The target is the archaeal hydrogenase maturation factor HypA.

Target sequence: MHEFSVMSQIVEAVLQEAKKHNVKSVDEVHLEIGELTFLGHEQMKFAYQVLTEKNMLKNSKVIISEKKAKIKCKKCSYNGKIEYEHDPSFHFSLPRFTCPKCSAPVEIVEGKECIIRRIVAEED

Starting minibinder sequence: QPFAISVSSSKRVTRSNGRIVIEDIELSISLQFMKYQLIEKIEENLGNKKEKKKAIEKVYEYFKPLLQ

Predicted structure:
Amino acid sequence: MHEFSVMSQIVEAVLQEAKKHNVKSVDEVHLEIGELTFLGHEQMKFAYQVLTEKNMLKNSKVIISEKKAKIKCKKCSYNGKIEYEHDPSFHFSLPRFTCPKCSAPVEIVEGKECIIRRIVAEED
Amino acid sequence: QPFAISVSSSKRVTRSNGRIVIEDIELSISLQFMKYQLIEKIEENLGNKKEKKKAIEKVYEYFKPLLQ
């Protein structure tokens, strides 16, 4: 599961920062998950619970929000949100990585990152 | 499937009243990861084999110029 692999690296990063700053306990971890990572938020929350069960992050809360994608056309001046092709037969929307004005490829400006926005902790 | 995740240093640390707040650790995820995630979601959510193949072909065409 890709969610577990990504969350394992997030948890390791949080633990490293906690150790660096002599943290006694962690209360909250705030994550911003890029739209274009296609990571499931409920799956990420489950992975957090499992991966923190036996370390100093036990009993901390994870708060997850979405970072919306922003794209920019490589050929014209278009920039904007990513658009999706909706197919009612499948209940699935496929993201479009071409410019809606000129069909040229796009540059992804935002939305492919995960960000640990805040670690709220108690110091010793 | 190789995943390239890089981790930045925190940009800000604030201490007050026995609390510490550490902010803005960024994890960069590769374009290859995004492609494989999207293909996996297509395979999980589309049941029609013809439509699945067509959607996956679109994903390859979209990512081809991005990945070089």

Every verdict on binding is a prediction drawn from a modelled interface, with neither structures nor outcomes measured.

The first mutant is L38N, in the binder's first helix, and its predicted effect is strongly negative. In the starting design, which serves as the parent until a mutant beats it, Leu38 nestles among the target's Phe38, Phe92, Leu94 and Pro95. With asparagine there, the binder cannot be placed reliably on the target. A polar amide is presumably a poor match for so greasy a patch.

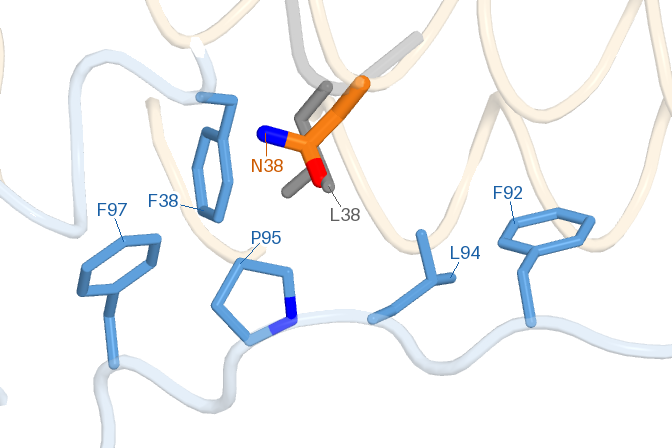
L38N beside target Phe38, Phe92, Leu94, Pro95 and Phe97, with the old side chain gray, the new one orange and target residues blue. Each close-up shows one of several predicted models, with close polar atoms joined by dashes; a bond that most other predictions lack is treated as absent in the text.

R15L, on the second strand, is predicted to be damaging. Binder Arg15 hydrogen-bonds to target His21 and forms a salt bridge with target Glu123, whereas leucine finds no lasting partner. Binder Arg12 takes over the salt bridge, but Gly18 loses its backbone bond to the same glutamate. Arg15 may therefore help pin down this end of the sheet.

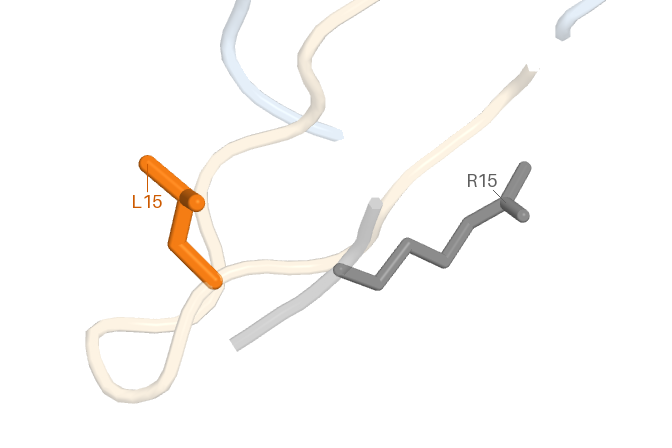
R15L, with the old binder superimposed on the new pose and no target residue near enough to draw.

The next mutant pairs I5V on the first strand with L46N in a loop, and is predicted to be tolerated, leaving the parent in place. Valine gives up the contacts of Ile5 with target Val6 and Gln9, while neither side chain at 46 steadily engages the target. Binder Ile42, Asn45 and Ala55 now meet target Phe90, so gains and losses may cancel.

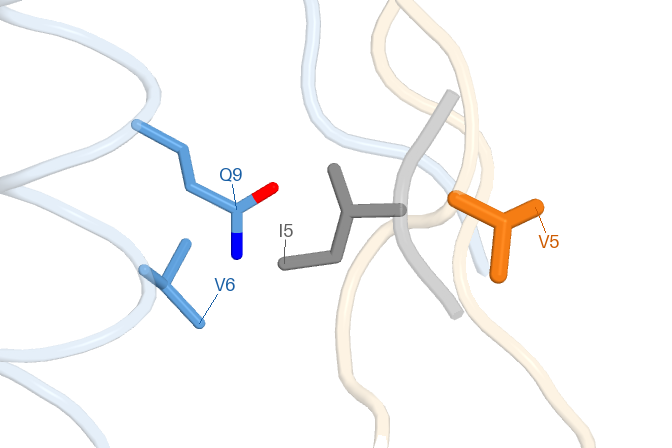
I5V next to target Val6 and Gln9.

For L38R with N45L, both in the first helix, the predicted effect is strongly negative. No dependable model of the complex emerges, so there are no new contacts to read. Replacing Asn45, which lay against target Phe92, could contribute, but the earlier L38N result casts suspicion on putting a charge into the hydrophobic site of binder Leu38.

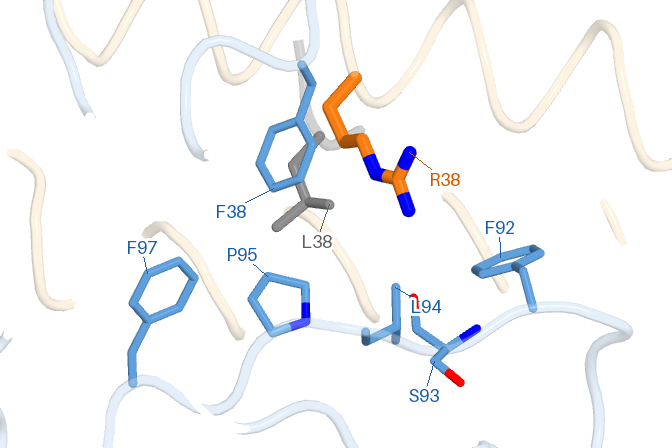
L38R among target Phe38, Phe92, Leu94, Pro95 and Phe97.

On the third strand, V21G is predicted to be damaging. Binder Val21 rests against target Arg118, while glycine only grazes target Ile119. This strand pairs edge to edge with a target strand, so glycine probably costs both a side-chain contact and the stiffness that a beta-branched residue lends an extended backbone.

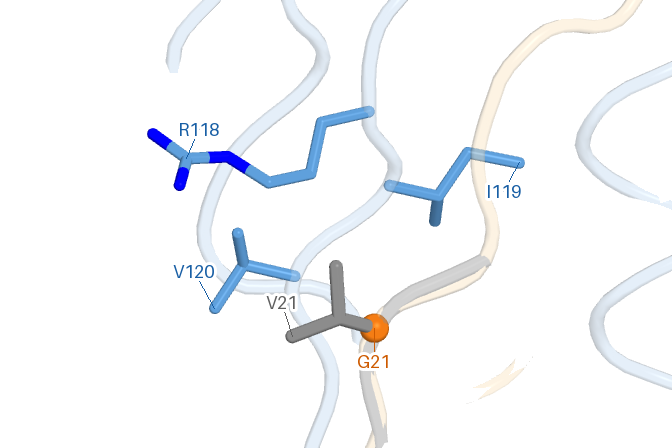
V21G opposite target Arg118, Ile119 and Val120.

In the first helix, M34R is predicted to be advantageous and becomes the parent. Methionine touched target Leu36, Ile108 and Lys112; arginine keeps Leu36 and Lys112 and exchanges Ile108 for Thr37. Nearby, binder Gln37 trades a hydrogen bond to the target's Thr37 backbone for one to its Glu3. Arg34 makes no salt bridge, so the benefit may come from the way its long stem packs and its neighbour readjusts.

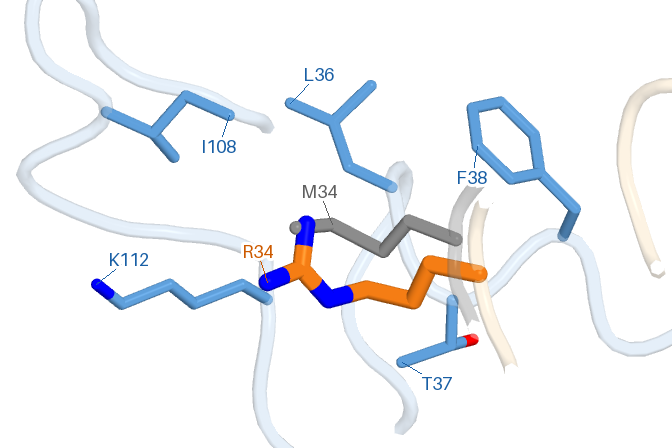
M34R with target Leu36, Thr37, Ile108 and Lys112.

Combining I29L on the third strand with A55L and K58Q in the second helix has a negative predicted effect. Leu29 touches target Thr37 just as isoleucine did, and Leu55 reaches target Phe90 and Leu94, where alanine hardly made contact. Gln58, however, lacks the lysine's salt bridge to target Glu85 and most of its contact with Leu94. That loss may outweigh the added packing, though the swaps cannot be separated.

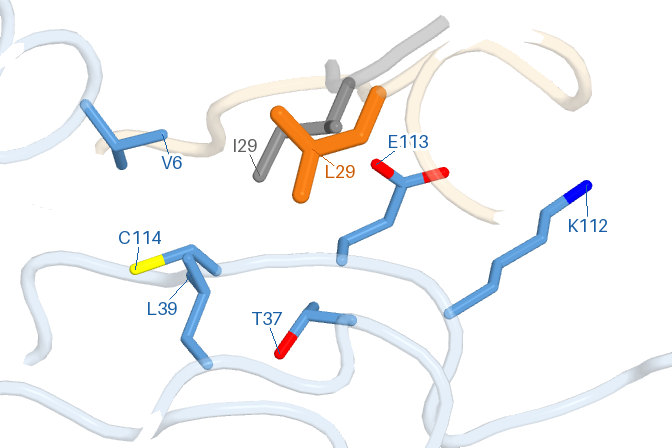
I29L near target Val6, Thr37, Leu39 and Cys114.

S16E on the second strand and Y62Q in the second helix together have a positive predicted effect, and both pass into the parent. Position 16 has no stable target contact before or after. Tyr62 leaned on target Phe97, whereas Gln62 hydrogen-bonds to target Glu85 and the backbone of Pro95. Binder Leu38 and Val59 also gain contact with target Leu94. The glutamine's directional bonds are the more visible explanation, but an indirect contribution from Glu16 remains possible.

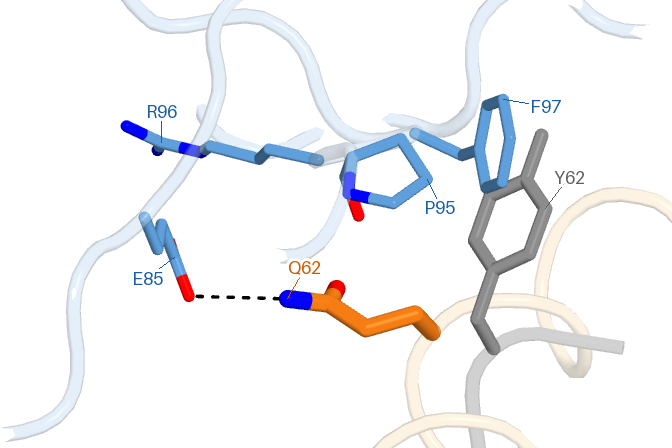
Y62Q with target Glu85, Pro95, Arg96 and Phe97, the old binder overlaid on the new pose.

The mutant R34M with Q62Y restores two starting residues and is predicted to be severely damaging. Met34 returns from target Thr37 to Ile108, and binder Gln37 loses its hydrogen bonds to target His2 and Glu3. Tyr62 packs against target Phe97 and Ile108 and bonds to the Val106 backbone, but forfeits the bonds to Glu85 and Pro95. Since binder Glu16 is still present, it apparently cannot sustain the gains without the Arg34 and Gln62 pair.

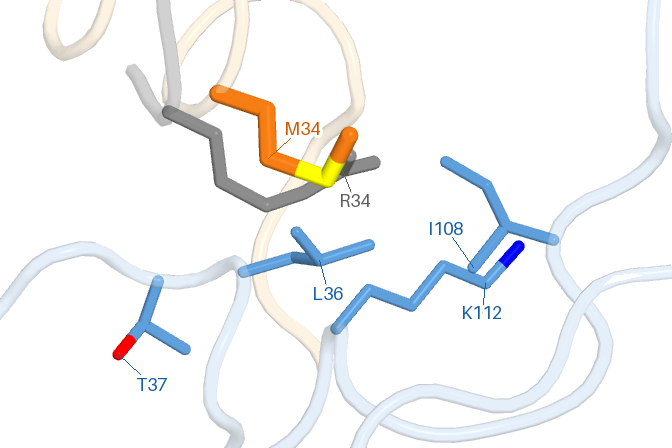
R34M beside target Leu36, Thr37, Ile108 and Lys112.

With F33M, in the first helix, the predicted effect is neutral and the parent stands. The phenyl ring spans target His2, Val6 and Leu39, of which methionine keeps only His2. Its neighbours seem to take up the slack, as binder Ile29 reaches target Val6 and binder Gln37 reaches target Leu39.

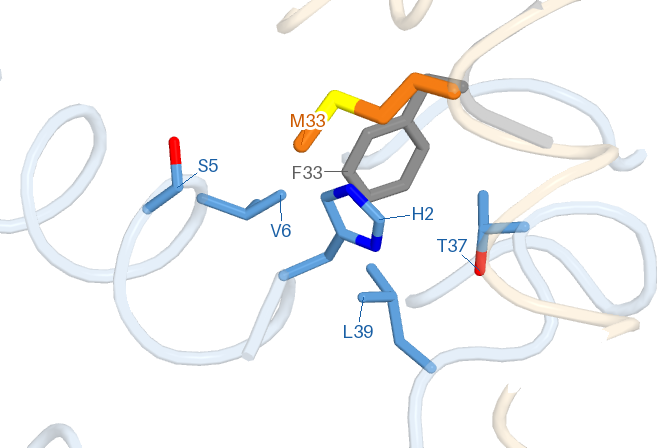
F33M near target His2, Ser5, Val6 and Leu39.

L66Y, near the end of the second helix, is predicted to be damaging. Leucine lies against target Phe97 and Ile108; tyrosine contacts target Phe97 and Val106 and hydrogen-bonds to both backbones. Earlier in the helix, though, binder Gln62 loses target Glu85, and binder Lys54 and Val59 lose target Phe90 and Leu94, respectively. Accommodating the ring probably shifts the helix at a cost the new bonds do not repay.

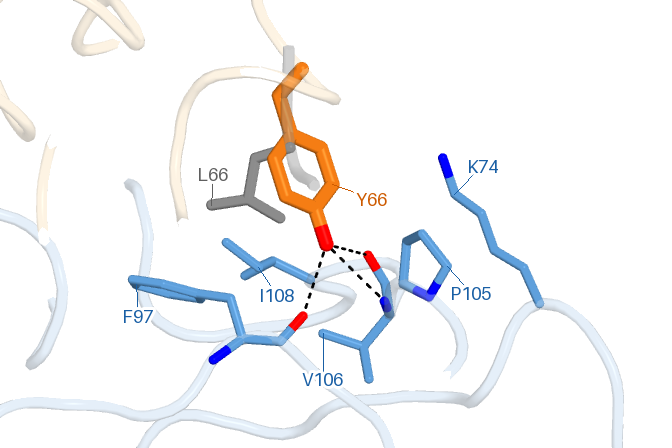
L66Y among target Phe97, Pro105, Val106 and Ile108.

I29L returns alongside Q37N in the first helix, and the pair is predicted to be tolerated, without displacing the parent. Leu29 adds target Val6 to its Thr37 contact. The shorter Asn37 keeps the hydrogen bond to target His2, drops the one to Glu3, and bonds to the target backbone at Thr37 instead of Phe38. Binder Lys41 picks up Glu3 in a salt bridge, so this looks like a roughly even exchange.

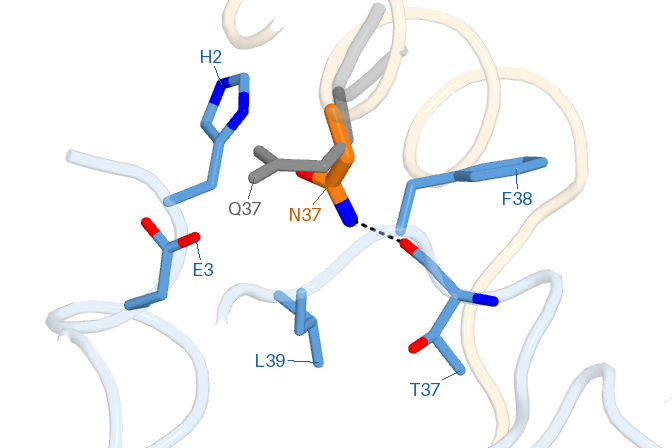
Q37N with target His2, Glu3, Thr37 and Phe38.

The predicted effect of R34L and E40Q in the first helix, with E51G in the second, is strongly negative. Leu34 holds only target Leu36, losing the arginine's reach to Thr37 and Lys112. Gln40 preserves the hydrogen bond to target His2, while Gly51 scarcely brushes target Phe90, against which the glutamate packed. Shorter reach at 34 and a helix-weakening glycine are both plausible causes.

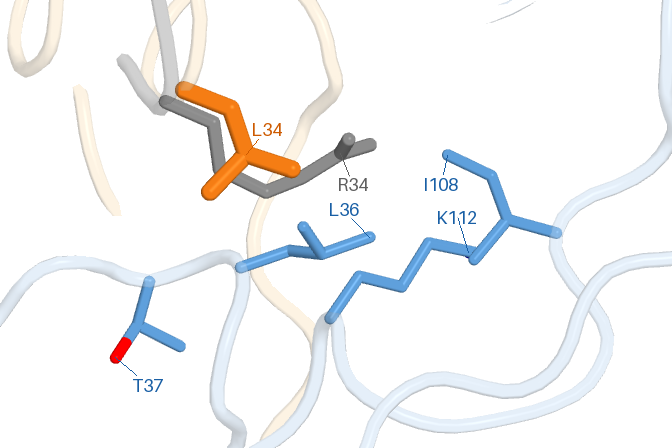
R34L next to target Leu36, Thr37, Ile108 and Lys112.

A mutant carrying I22V and D24S on the third strand and K58R in the second helix is predicted to be damaging. Both strand positions keep their backbone hydrogen bonds, but Val22 no longer reaches target His21, and Ser24 gives up the salt bridge to target Arg117. Arg58 stays on target Leu94 and trades Phe90 for a salt bridge with Asp87. The result suggests, without isolating any swap, that the strand's side chains matter beyond its backbone pairing.

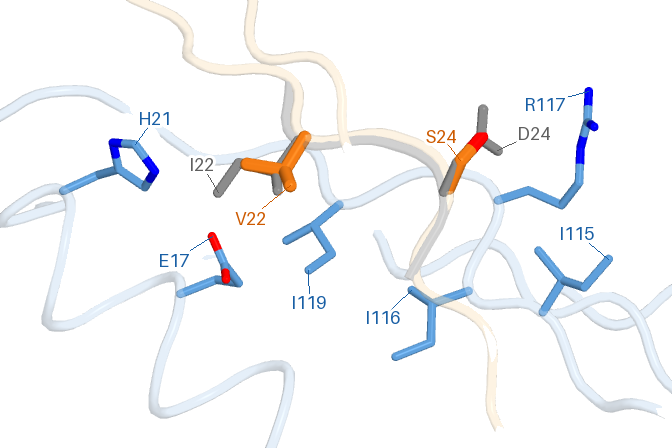
I22V and D24S facing target Glu17, His21, Arg117 and Ile119.

Also on the third strand, I25V with I29M has a strongly negative predicted effect. Val25 retains the packing and backbone bond with target Ile116 but loses the isoleucine's contact with Glu17. Met29 extends beyond target Thr37 to Val6, Leu39 and Cys114, and adds a backbone hydrogen bond to Glu113. These contacts do not account for so large a drop.

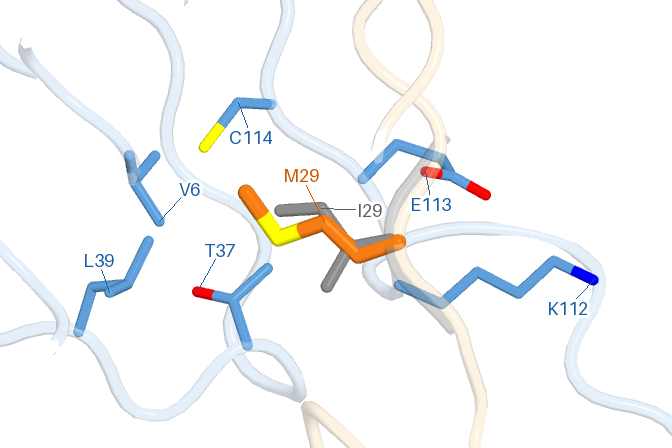
I29M surrounded by target Val6, Thr37, Leu39, Glu113 and Cys114.

When V21T on the third strand joins L66D in the second helix, the predicted effect is negative. Thr21 stays beta-branched and rests on target Arg118 as valine did. Asp66 abandons the leucine's packing with target Phe97 and Ile108, and only its backbone bonds to target Lys74. Binder Leu38 and Val59 also slip off target Leu94. A charge at a hydrophobic contact seems the likelier cause, though the threonine could share the blame.

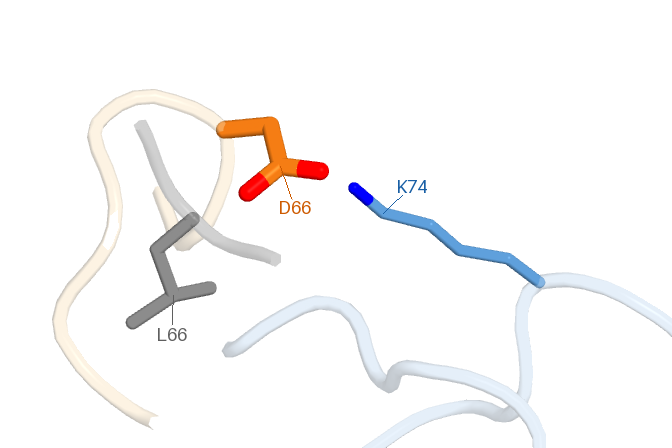
L66D near target Lys74, with the old binder superimposed on the new pose.

I25F on the third strand, I42T in the first helix and Q62N in the second are together predicted to be severely damaging. Phe25 keeps the isoleucine's contacts and adds target Ala13 and Ile119. Thr42 stays on target Phe92 but leaves Leu94, which binder Val59 also loses. Asn62 touches Leu94 and still bonds to the target's Pro95 backbone, but no longer to Glu85. Crowding at 25, a less hydrophobic residue at 42 or the missing bond could each be responsible.

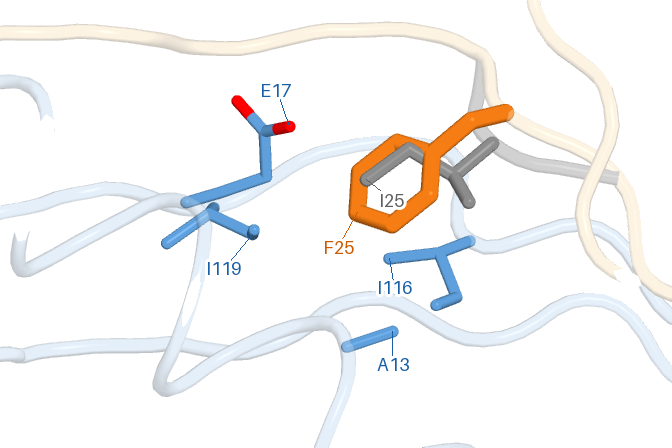
I25F facing target Ala13, Glu17, Ile116 and Ile119.

I20V and L27I on the third strand, with Q37N in the first helix, are predicted to be advantageous, and all three swaps enter the parent. Val20 keeps its backbone bond to target Ala121 and its contact with Glu123, but no longer packs against His21 or Ala121. Ile27 preserves the leucine's contacts with target Ile10, Cys114 and Ile116. Asn37 again holds target His2, lets go of Glu3 and moves its bond from the Phe38 backbone to that of Thr37. Binder Ile5 and Phe33 gain target Ser5, and binder Ile29 gains target Val6. The contacts offer no clear explanation, though valine and isoleucine both suit a strand and may steady it.

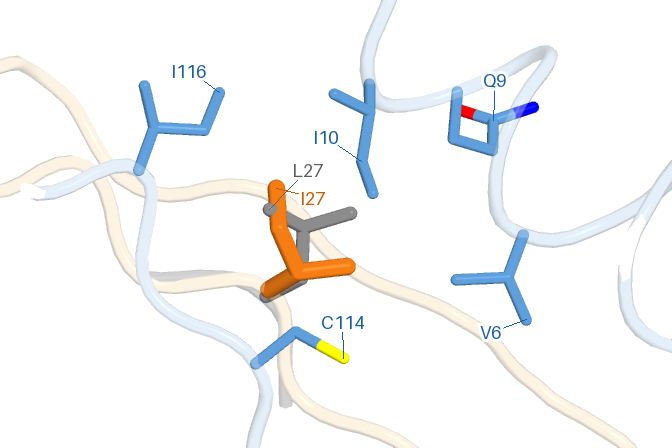
L27I among target Val6, Gln9, Ile10, Cys114 and Ile116.

This mutant is the best design overall, and is predicted to bind far better than the start. It carries S16E, I20V, L27I, M34R, Q37N and Y62Q.

Final minibinder sequence: QPFAISVSSSKRVTRENGRVVIEDIEISISLQFRKYNLIEKIEENLGNKKEKKKAIEKVYEQFKPLLQ

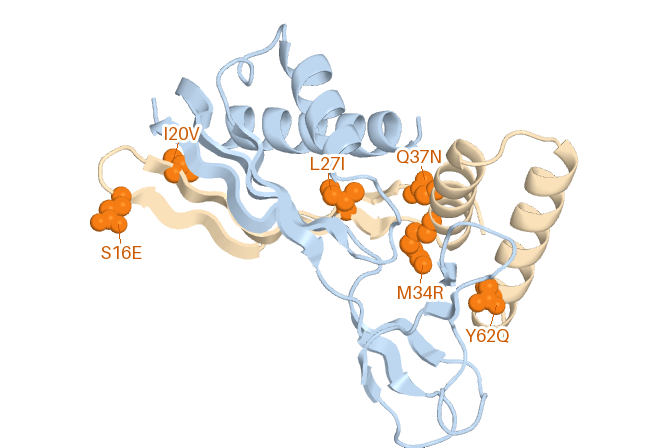
The whole final complex, with the target pale blue, the binder pale orange and the side chains that differ from the start as orange spheres.

Against HypA, the predictions favor a binder whose third strand pairs with the target backbone from Cys114 to Ala121. That strand does best with beta-branched hydrophobic residues at 20, 21, 22, 25, 27 and 29, and with Asp24 facing target Arg117, although most of these were varied only in combination. On the neighbouring strand, binder Arg15 is preferred to leucine beside target His21 and Glu123.

In the helices, the clearest modelled need is a hydrophobic residue at binder position 38, against target Phe38 and Pro95, supported by binder Leu66 on target Phe97 and Ile108. Around these, the predictions favor a long arginine at 34, an amide at 37 that bonds to target His2, and probably a glutamine at 62 that reaches both target Glu85 and the Pro95 backbone. Binder positions 5 and 33 appear to tolerate conservative swaps. The predictions argue against polar or charged residues at 38, glycine in the paired strand, tyrosine and probably aspartate at 66, and choosing a bulkier side chain merely because it touches more of the target.